Substitutions in a nanobody against a Shewanella MarR regulator

Our target is a MarR family transcriptional regulator from Shewanella.

Target sequence, possibly a single domain: MENNTNDLRAVSIFINAMSNHKLSKADILLLNYLMMKYAGFEQGKNFVINQSKIAEDFALKQPNVSRSIKKLVASGLLKSEGLNTFSIDMK

Starting nanobody, numbered sequentially like the target: QVQLQESGGGLVQPGGSLRLSCAASGTDVRLKIMGWYRQAPGKERELVASIFVLGITLYAESVEGRFTISRDNVKNTLYLQMNSLKPEDTAMYYCRDILTDSWGQGTQVTVSS

Predicted starting complex, target first:
Amino acid sequence: MENNTNDLRAVSIFINAMSNHKLSKADILLLNYLMMKYAGFEQGKNFVINQSKIAEDFALKQPNVSRSIKKLVASGLLKSEGLNTFSIDMK
Amino acid sequence: QVQLQESGGGLVQPGGSLRLSCAASGTDVRLKIMGWYRQAPGKERELVASIFVLGITLYAESVEGRFTISRDNVKNTLYLQMNSLKPEDTAMYYCRDILTDSWGQGTQVTVSS
């Protein structure tokens, strides 16, 4: 039940993000990855993003991963908590 | 624990087709970010295709238009349909659950006349 609720919330957030923001494919994939990786965290719980690992796993260039993270923060889809620490803001 | 078992590799002529399967247990392929990777002799393992939640896909440029990643929720199985195969597609192909960093043991694909 709780896992299905988190999955449905994740789907809703993806749909809203694609509708309300000018996100590239890389931005959407990154958001998808972060939400699924951290879906078991309480809302607002902090995590560190390993940008080089993400770039390697998905054959992306690290500057593009960095740009996508900044865009997600600017869009309010990801909240910066300081020095490589983030949380997911699911308003 | 996640267990992944690839199958469907083999020897095929250029221009031919193969479908790789990855049977999964200990995970639900529908709810994960899954991928196919390949490694040719003397080369590093490289991404071939990945599939994200909501069915969003990512392909390596070298295979786009020829390969299709998909999954079957009933069988809990990930697929890679490979069409228009070329000799440069020869490699060991690995299934991966990217979120847990779990790998299968691989299946060999050899494209040769």

Every structure here, and every gain, loss or tie in binding, is computed rather than measured.

Round 1. We begin with R30P in the binder's CDR1, where Arg30 has no lasting contact with the target. Were the binder to take on R30P, the predicted result would be improved binding, so this becomes our incumbent, the best design so far. Pro30 makes no steady contact either, but neighboring Lys32 and Ile33 now reach the target's Met36, while binder Leu31 leaves target Asp7. Proline restricts the backbone and may settle the loop favorably.

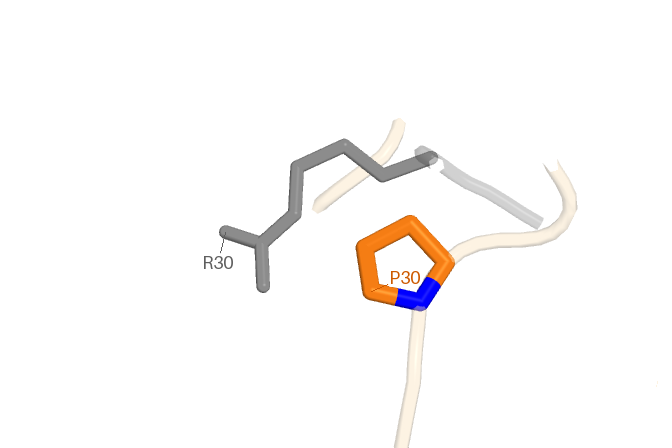
The R30P site, with no target residue near enough to draw; close-ups show old side chains in gray, new ones in orange and target residues in blue. Only one of the repeated predictions is pictured each time, with dashes for its possible hydrogen bonds; some don't hold up in repeat predictions, and the text doesn't count them.

Round 2. Next comes V53I/L99R. Binder Val53, in CDR2, touches target Met36 and hydrogen-bonds through its backbone to target Asn32; Leu99, in CDR3, rests against the target's Tyr33, Met36 and Lys37. With V53I/L99R, the binder may well bind far less avidly, and no reliable complex emerges from the prediction. Arginine would bring positive charge to a largely nonpolar patch beside a lysine, though the bulkier isoleucine could also be responsible.

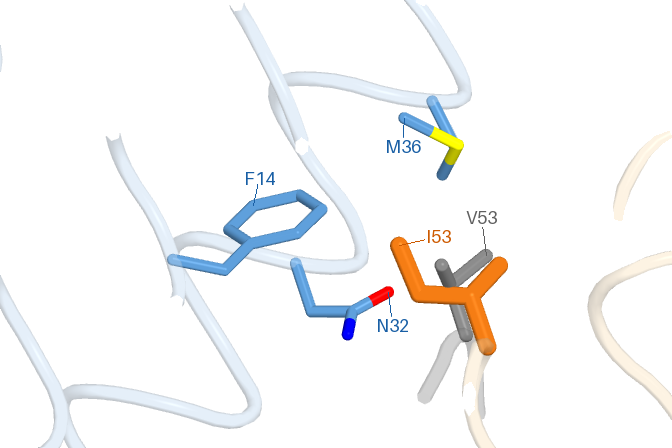
V53I laid onto the incumbent's pose, with target Phe14, Asn32 and Met36.

Round 3. I98L/L99I swaps two CDR3 isomers: Ile98 lies against target Phe58, and Leu99 against target Tyr33, Met36 and Lys37. The I98L/L99I form is predicted to grip the target more tightly, and becomes the incumbent. Both positions keep their partners, and the backbone of Ile99 adds a hydrogen bond to Lys37, although binder Asp101 now approaches the like-charged target Asp57. The altered branching may seat the loop better; we cannot credit either substitution alone.

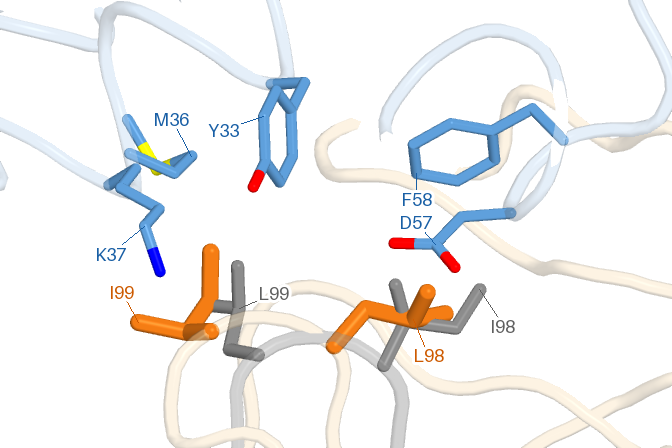
I98L/L99I with target Tyr33, Met36, Lys37, Asp57 and Phe58.

Round 4. Now consider I33M/I99V. Binder Ile33 contacts the target's Tyr33, Met36 and Phe58, while Ile99 holds the Tyr33, Met36 and Lys37 patch. Were the binder to take on I33M/I99V, we would expect a large loss of binding. Its placement becomes uncertain, leaving no contacts to interpret. Methionine is more flexible and valine shorter, so either could loosen this shared hydrophobic cluster.

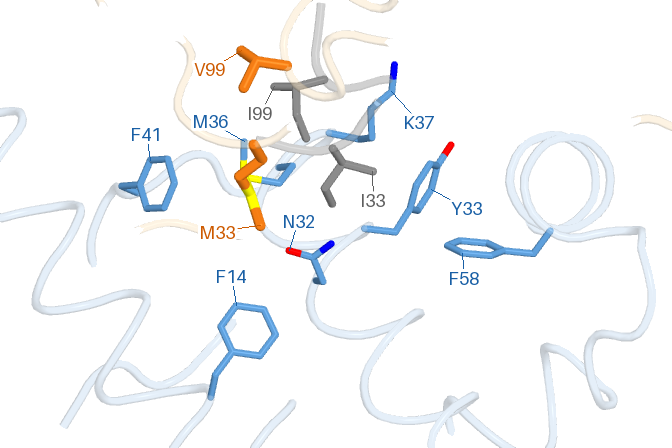
I33M/I99V amid target residues including Tyr33, Met36, Lys37 and Phe58.

Round 5. S50T/F52W changes CDR2, where Ser50 only grazes target Phe58 and Phe52 nestles against target Leu29, Asn32 and Phe58. With S50T/F52W, the binder is expected to bind far less avidly. No dependable binding arrangement is found. Both replacements are larger, which suggests crowding near Phe58, from one or both.

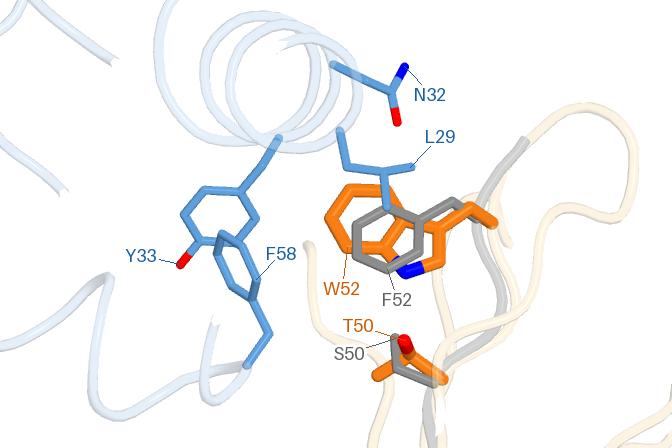
S50T/F52W with target Leu29, Asn32, Tyr33 and Phe58.

Round 6. S50Y acts alone on that same binder serine at the edge of target Phe58. The S50Y form is predicted to grip far less tightly, and again the complex cannot be modelled with confidence. Here a single substitution suffices, and the likely explanation is that position 50 has no room for an aromatic ring.

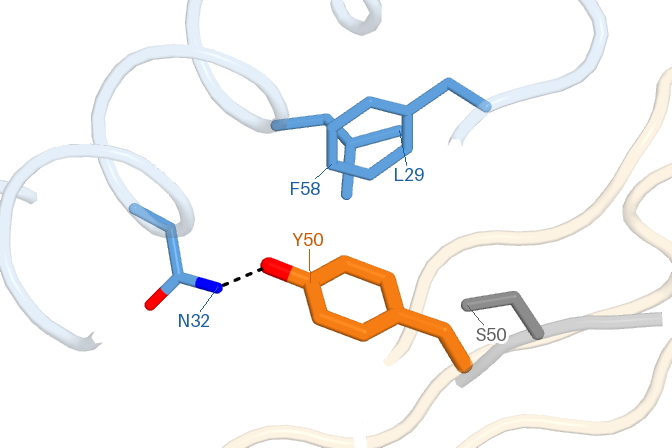
S50Y with target Leu29, Asn32 and Phe58.

Round 7. We turn to R96K in CDR3. Arg96 forms a salt bridge with target Asp57 while sitting near the positive target Lys53. Were the binder to take on R96K, predicted binding would be essentially unchanged, so the incumbent keeps arginine. Lysine preserves both electrostatic relationships, and binder Leu98 additionally touches Asp57. The charge seems to matter more than the group carrying it.

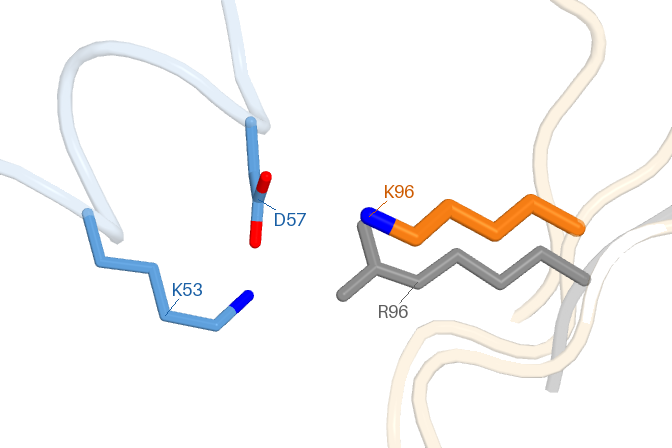
R96K with target Lys53 and Asp57.

Round 8. I33Y/L58K replaces binder Ile33, against target Tyr33, Met36 and Phe58, and CDR2's Leu58, against target Leu29 and Phe58. With I33Y/L58K, the modelled binder may well bind less avidly. The new tyrosine reaches further, hydrogen-bonding to target Asn32 and to the backbone of target Leu29 and Tyr33, while Lys58 keeps only Phe58. But the whole binder shifts: its Lys32 loses a salt bridge to target Asp7, and its framework Leu47 leaves Phe58. The new bonds apparently do not repay that rearrangement.

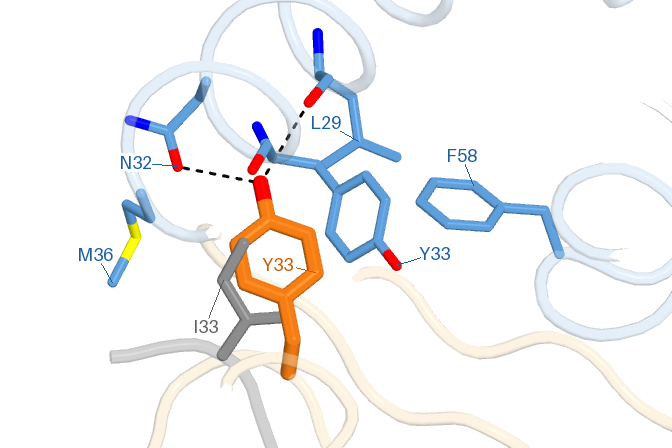
I33Y with target Leu29, Asn32, Tyr33, Met36 and Phe58.

Round 9. L98T places a small polar residue where binder Leu98 meets target Phe58. The L98T form grips less tightly in the prediction. Threonine still touches the ring, and binder Ser50 and Val53 gain contacts, but binder Leu54 and Ile56 part from target Ile15 and Phe14, respectively. Threonine probably covers Phe58 less well than leucine or isoleucine.

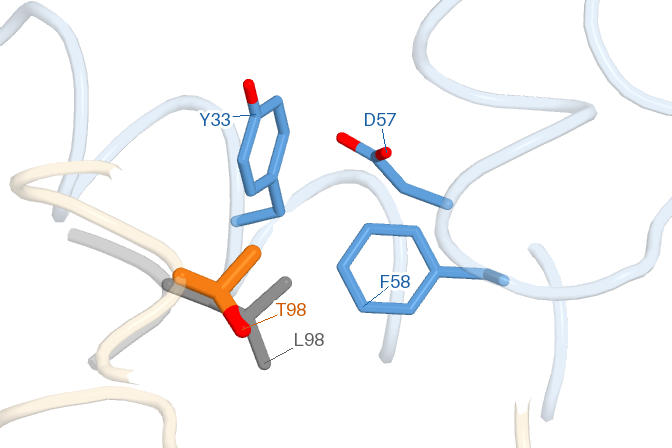
L98T with target Tyr33, Asp57 and Phe58.

Round 10. D101W alters CDR3's Asp101, which pairs with target Lys53 and lies near the negative target Asp57. Were the binder to take on D101W, the computed result would be a large loss of binding, with no trustworthy complex. Tryptophan removes any repulsion from Asp57, but it cannot form the salt bridge, and its bulky ring probably suits these charged surroundings poorly.

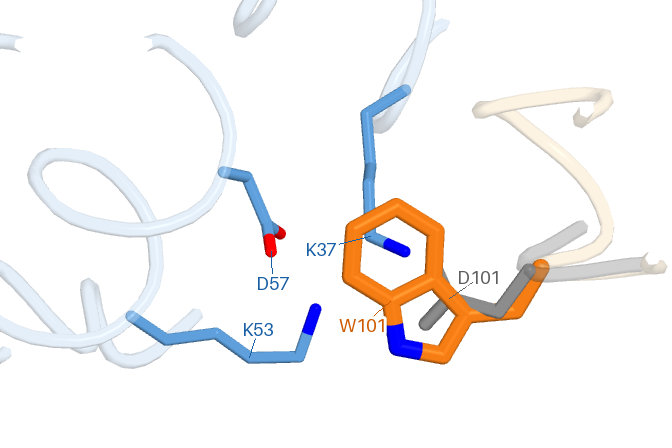
D101W laid onto the incumbent's pose, with target Lys37, Lys53 and Asp57.

Round 11. L98T/D101N revisits binder Leu98, on target Phe58, and Asp101, the partner of target Lys53. With L98T/D101N, the binder is predicted to bind far less avidly, and its position is unresolved. L98T alone costs less, so asparagine appears to add to the damage. Since it keeps roughly aspartate's shape, this points to the missing negative charge, as the tryptophan result also suggests.

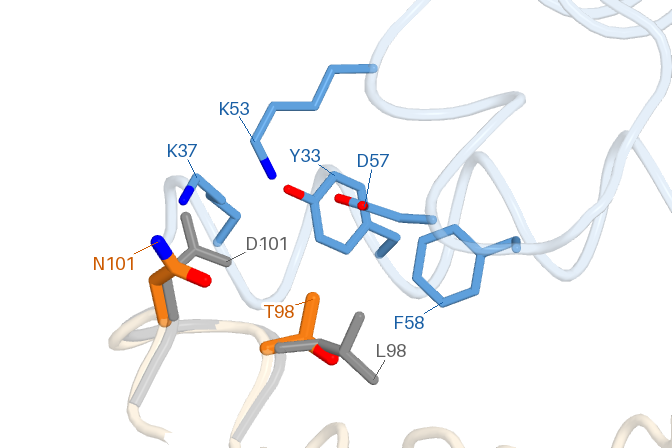
L98T/D101N laid onto the incumbent's pose, with target residues including Lys53, Asp57 and Phe58.

Round 12. Back in CDR1, K32M replaces a lysine that bridges to target Asp7 and leans on target Met36. The K32M form is expected to grip less tightly. Methionine retains Met36 but loses the salt bridge, even as binder Asp101 gains one with target Lys37. Lysine likely serves twice here, packing with its stem and pairing with its charged tip.

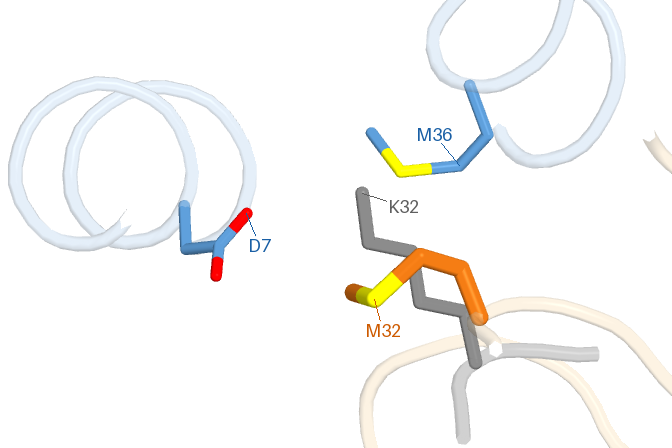
K32M with target Asp7 and Met36.

Round 13. V53E puts a charge at binder Val53, which touches target Met36 and bonds through its backbone to target Asn32. Were the binder to take on V53E, the result would be a predicted loss of binding. Glutamate contacts target Phe14, Asn32 and Met36, but the backbone bond disappears, and binder Leu54 and Leu58 lose target Ile15 and Leu29, respectively. A long, charged side chain seems ill suited to this mostly nonpolar spot.

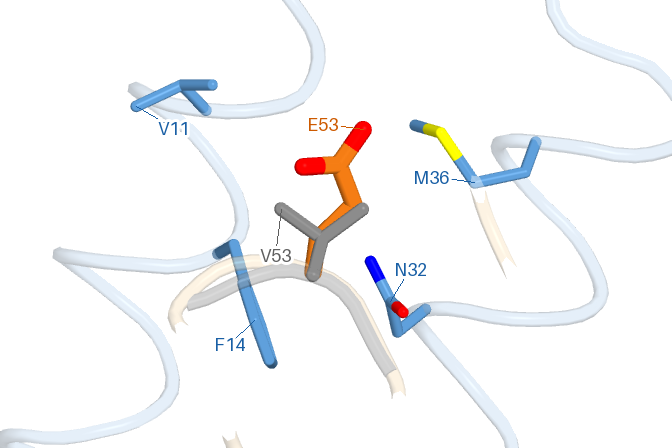
V53E with target Val11, Phe14, Asn32 and Met36.

Round 14. I33M/V53Y changes two binder residues that share target Met36; Ile33 also touches target Tyr33 and Phe58, and Val53 bonds to target Asn32. With I33M/V53Y, the binder may well bind far less avidly, as modelled. Tyr53 keeps the backbone bond, reaches target Phe14 and hydrogen-bonds to target Asp7. However, Met33 gives up Phe58, and binder Lys32, Leu54 and Ile56 each lose packing. Either substitution could be disturbing the fit of the loops.

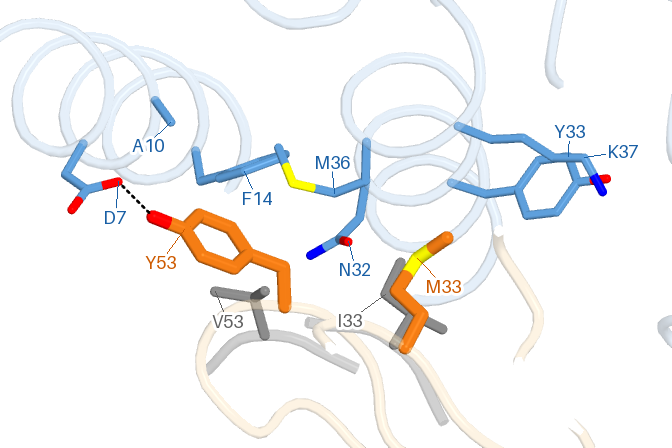
I33M/V53Y amid target residues including Asp7, Phe14, Asn32, Tyr33 and Met36.

Round 15. G55D/L58Q lies in CDR2, where Gly55 has no persistent target contact and Leu58 touches target Leu29 and Phe58. The G55D/L58Q form is computed to grip more tightly, and takes over as incumbent. Asp55 stays free of steady contacts. Gln58 keeps Leu29 and trades packing against Phe58 for a hydrogen bond to its backbone, while binder Ile56 leaves Leu29. That bond is a plausible source of the gain, though Asp55 may contribute indirectly.

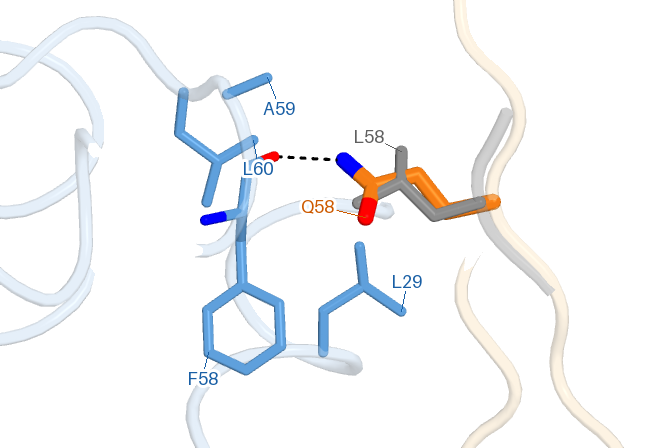
L58Q with target Leu29, Phe58, Ala59 and Leu60.

Round 16. F52Y/L54F enlarges binder Phe52, against target Leu29, Asn32 and Phe58, and Leu54, against target Phe14 and Ile15. Were the binder to take on F52Y/L54F, we would expect a large loss of binding. Tyr52 keeps its partners, while Phe54 exchanges Ile15 for target Val11. Further away, binder Lys32 loses its bridge to Asp7, and binder Leu47 moves from target Phe58 and Ala59 to Leu60. Added bulk at either position may be unsettling the wider interface.

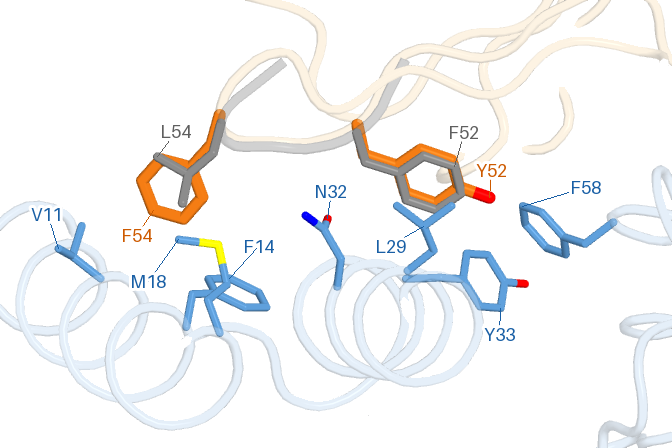
F52Y/L54F amid target residues including Val11, Phe14, Leu29, Asn32 and Phe58.

The best design overall is the incumbent from round 15, carrying R30P/G55D/L58Q/I98L/L99I. It is predicted to bind far better than the starting nanobody, with a confidently modelled interface.

Final sequence: QVQLQESGGGLVQPGGSLRLSCAASGTDVPLKIMGWYRQAPGKERELVASIFVLDITQYAESVEGRFTISRDNVKNTLYLQMNSLKPEDTAMYYCRDLITDSWGQGTQVTVSS

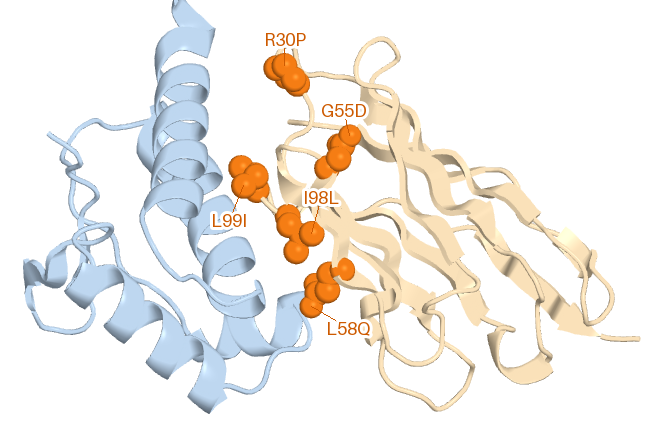
The final complex, with the target pale blue, the binder pale orange and side chains that differ from the start as orange spheres.

So what does this target want? The predictions favor closely fitted hydrophobic side chains on its helices. Binder Ile33, Leu47, Phe52 and Leu98 surround target Phe58; Ile33, Val53 and Ile99 cover target Met36; and Leu54 and Ile56 meet target Phe14. Position 50 is best kept small, and proline is favored at 30.

Around that core, the predictions favor complementary charges: binder Lys32 for target Asp7, arginine or lysine at 96 for target Asp57, and Asp101 for target Lys53. Hydrogen bonds involving backbone atoms complete the fit, linking binder Tyr37, Val53, Thr57, Gln58 and Ile99 to target Asp57, Asn32, Lys25, Phe58 and Lys37, respectively. Gln58 is favored in combination with Asp55.

They argue against a ring at binder position 50, charge at 53, threonine at 98, and neutralizing 32 or 101. Larger residues at 52, 53 and 54, and replacements for Ile33, also look unpromising, though much of that evidence comes from paired substitutions. Above all, an extra contact appears to be worth little when making it displaces the rest of the interface.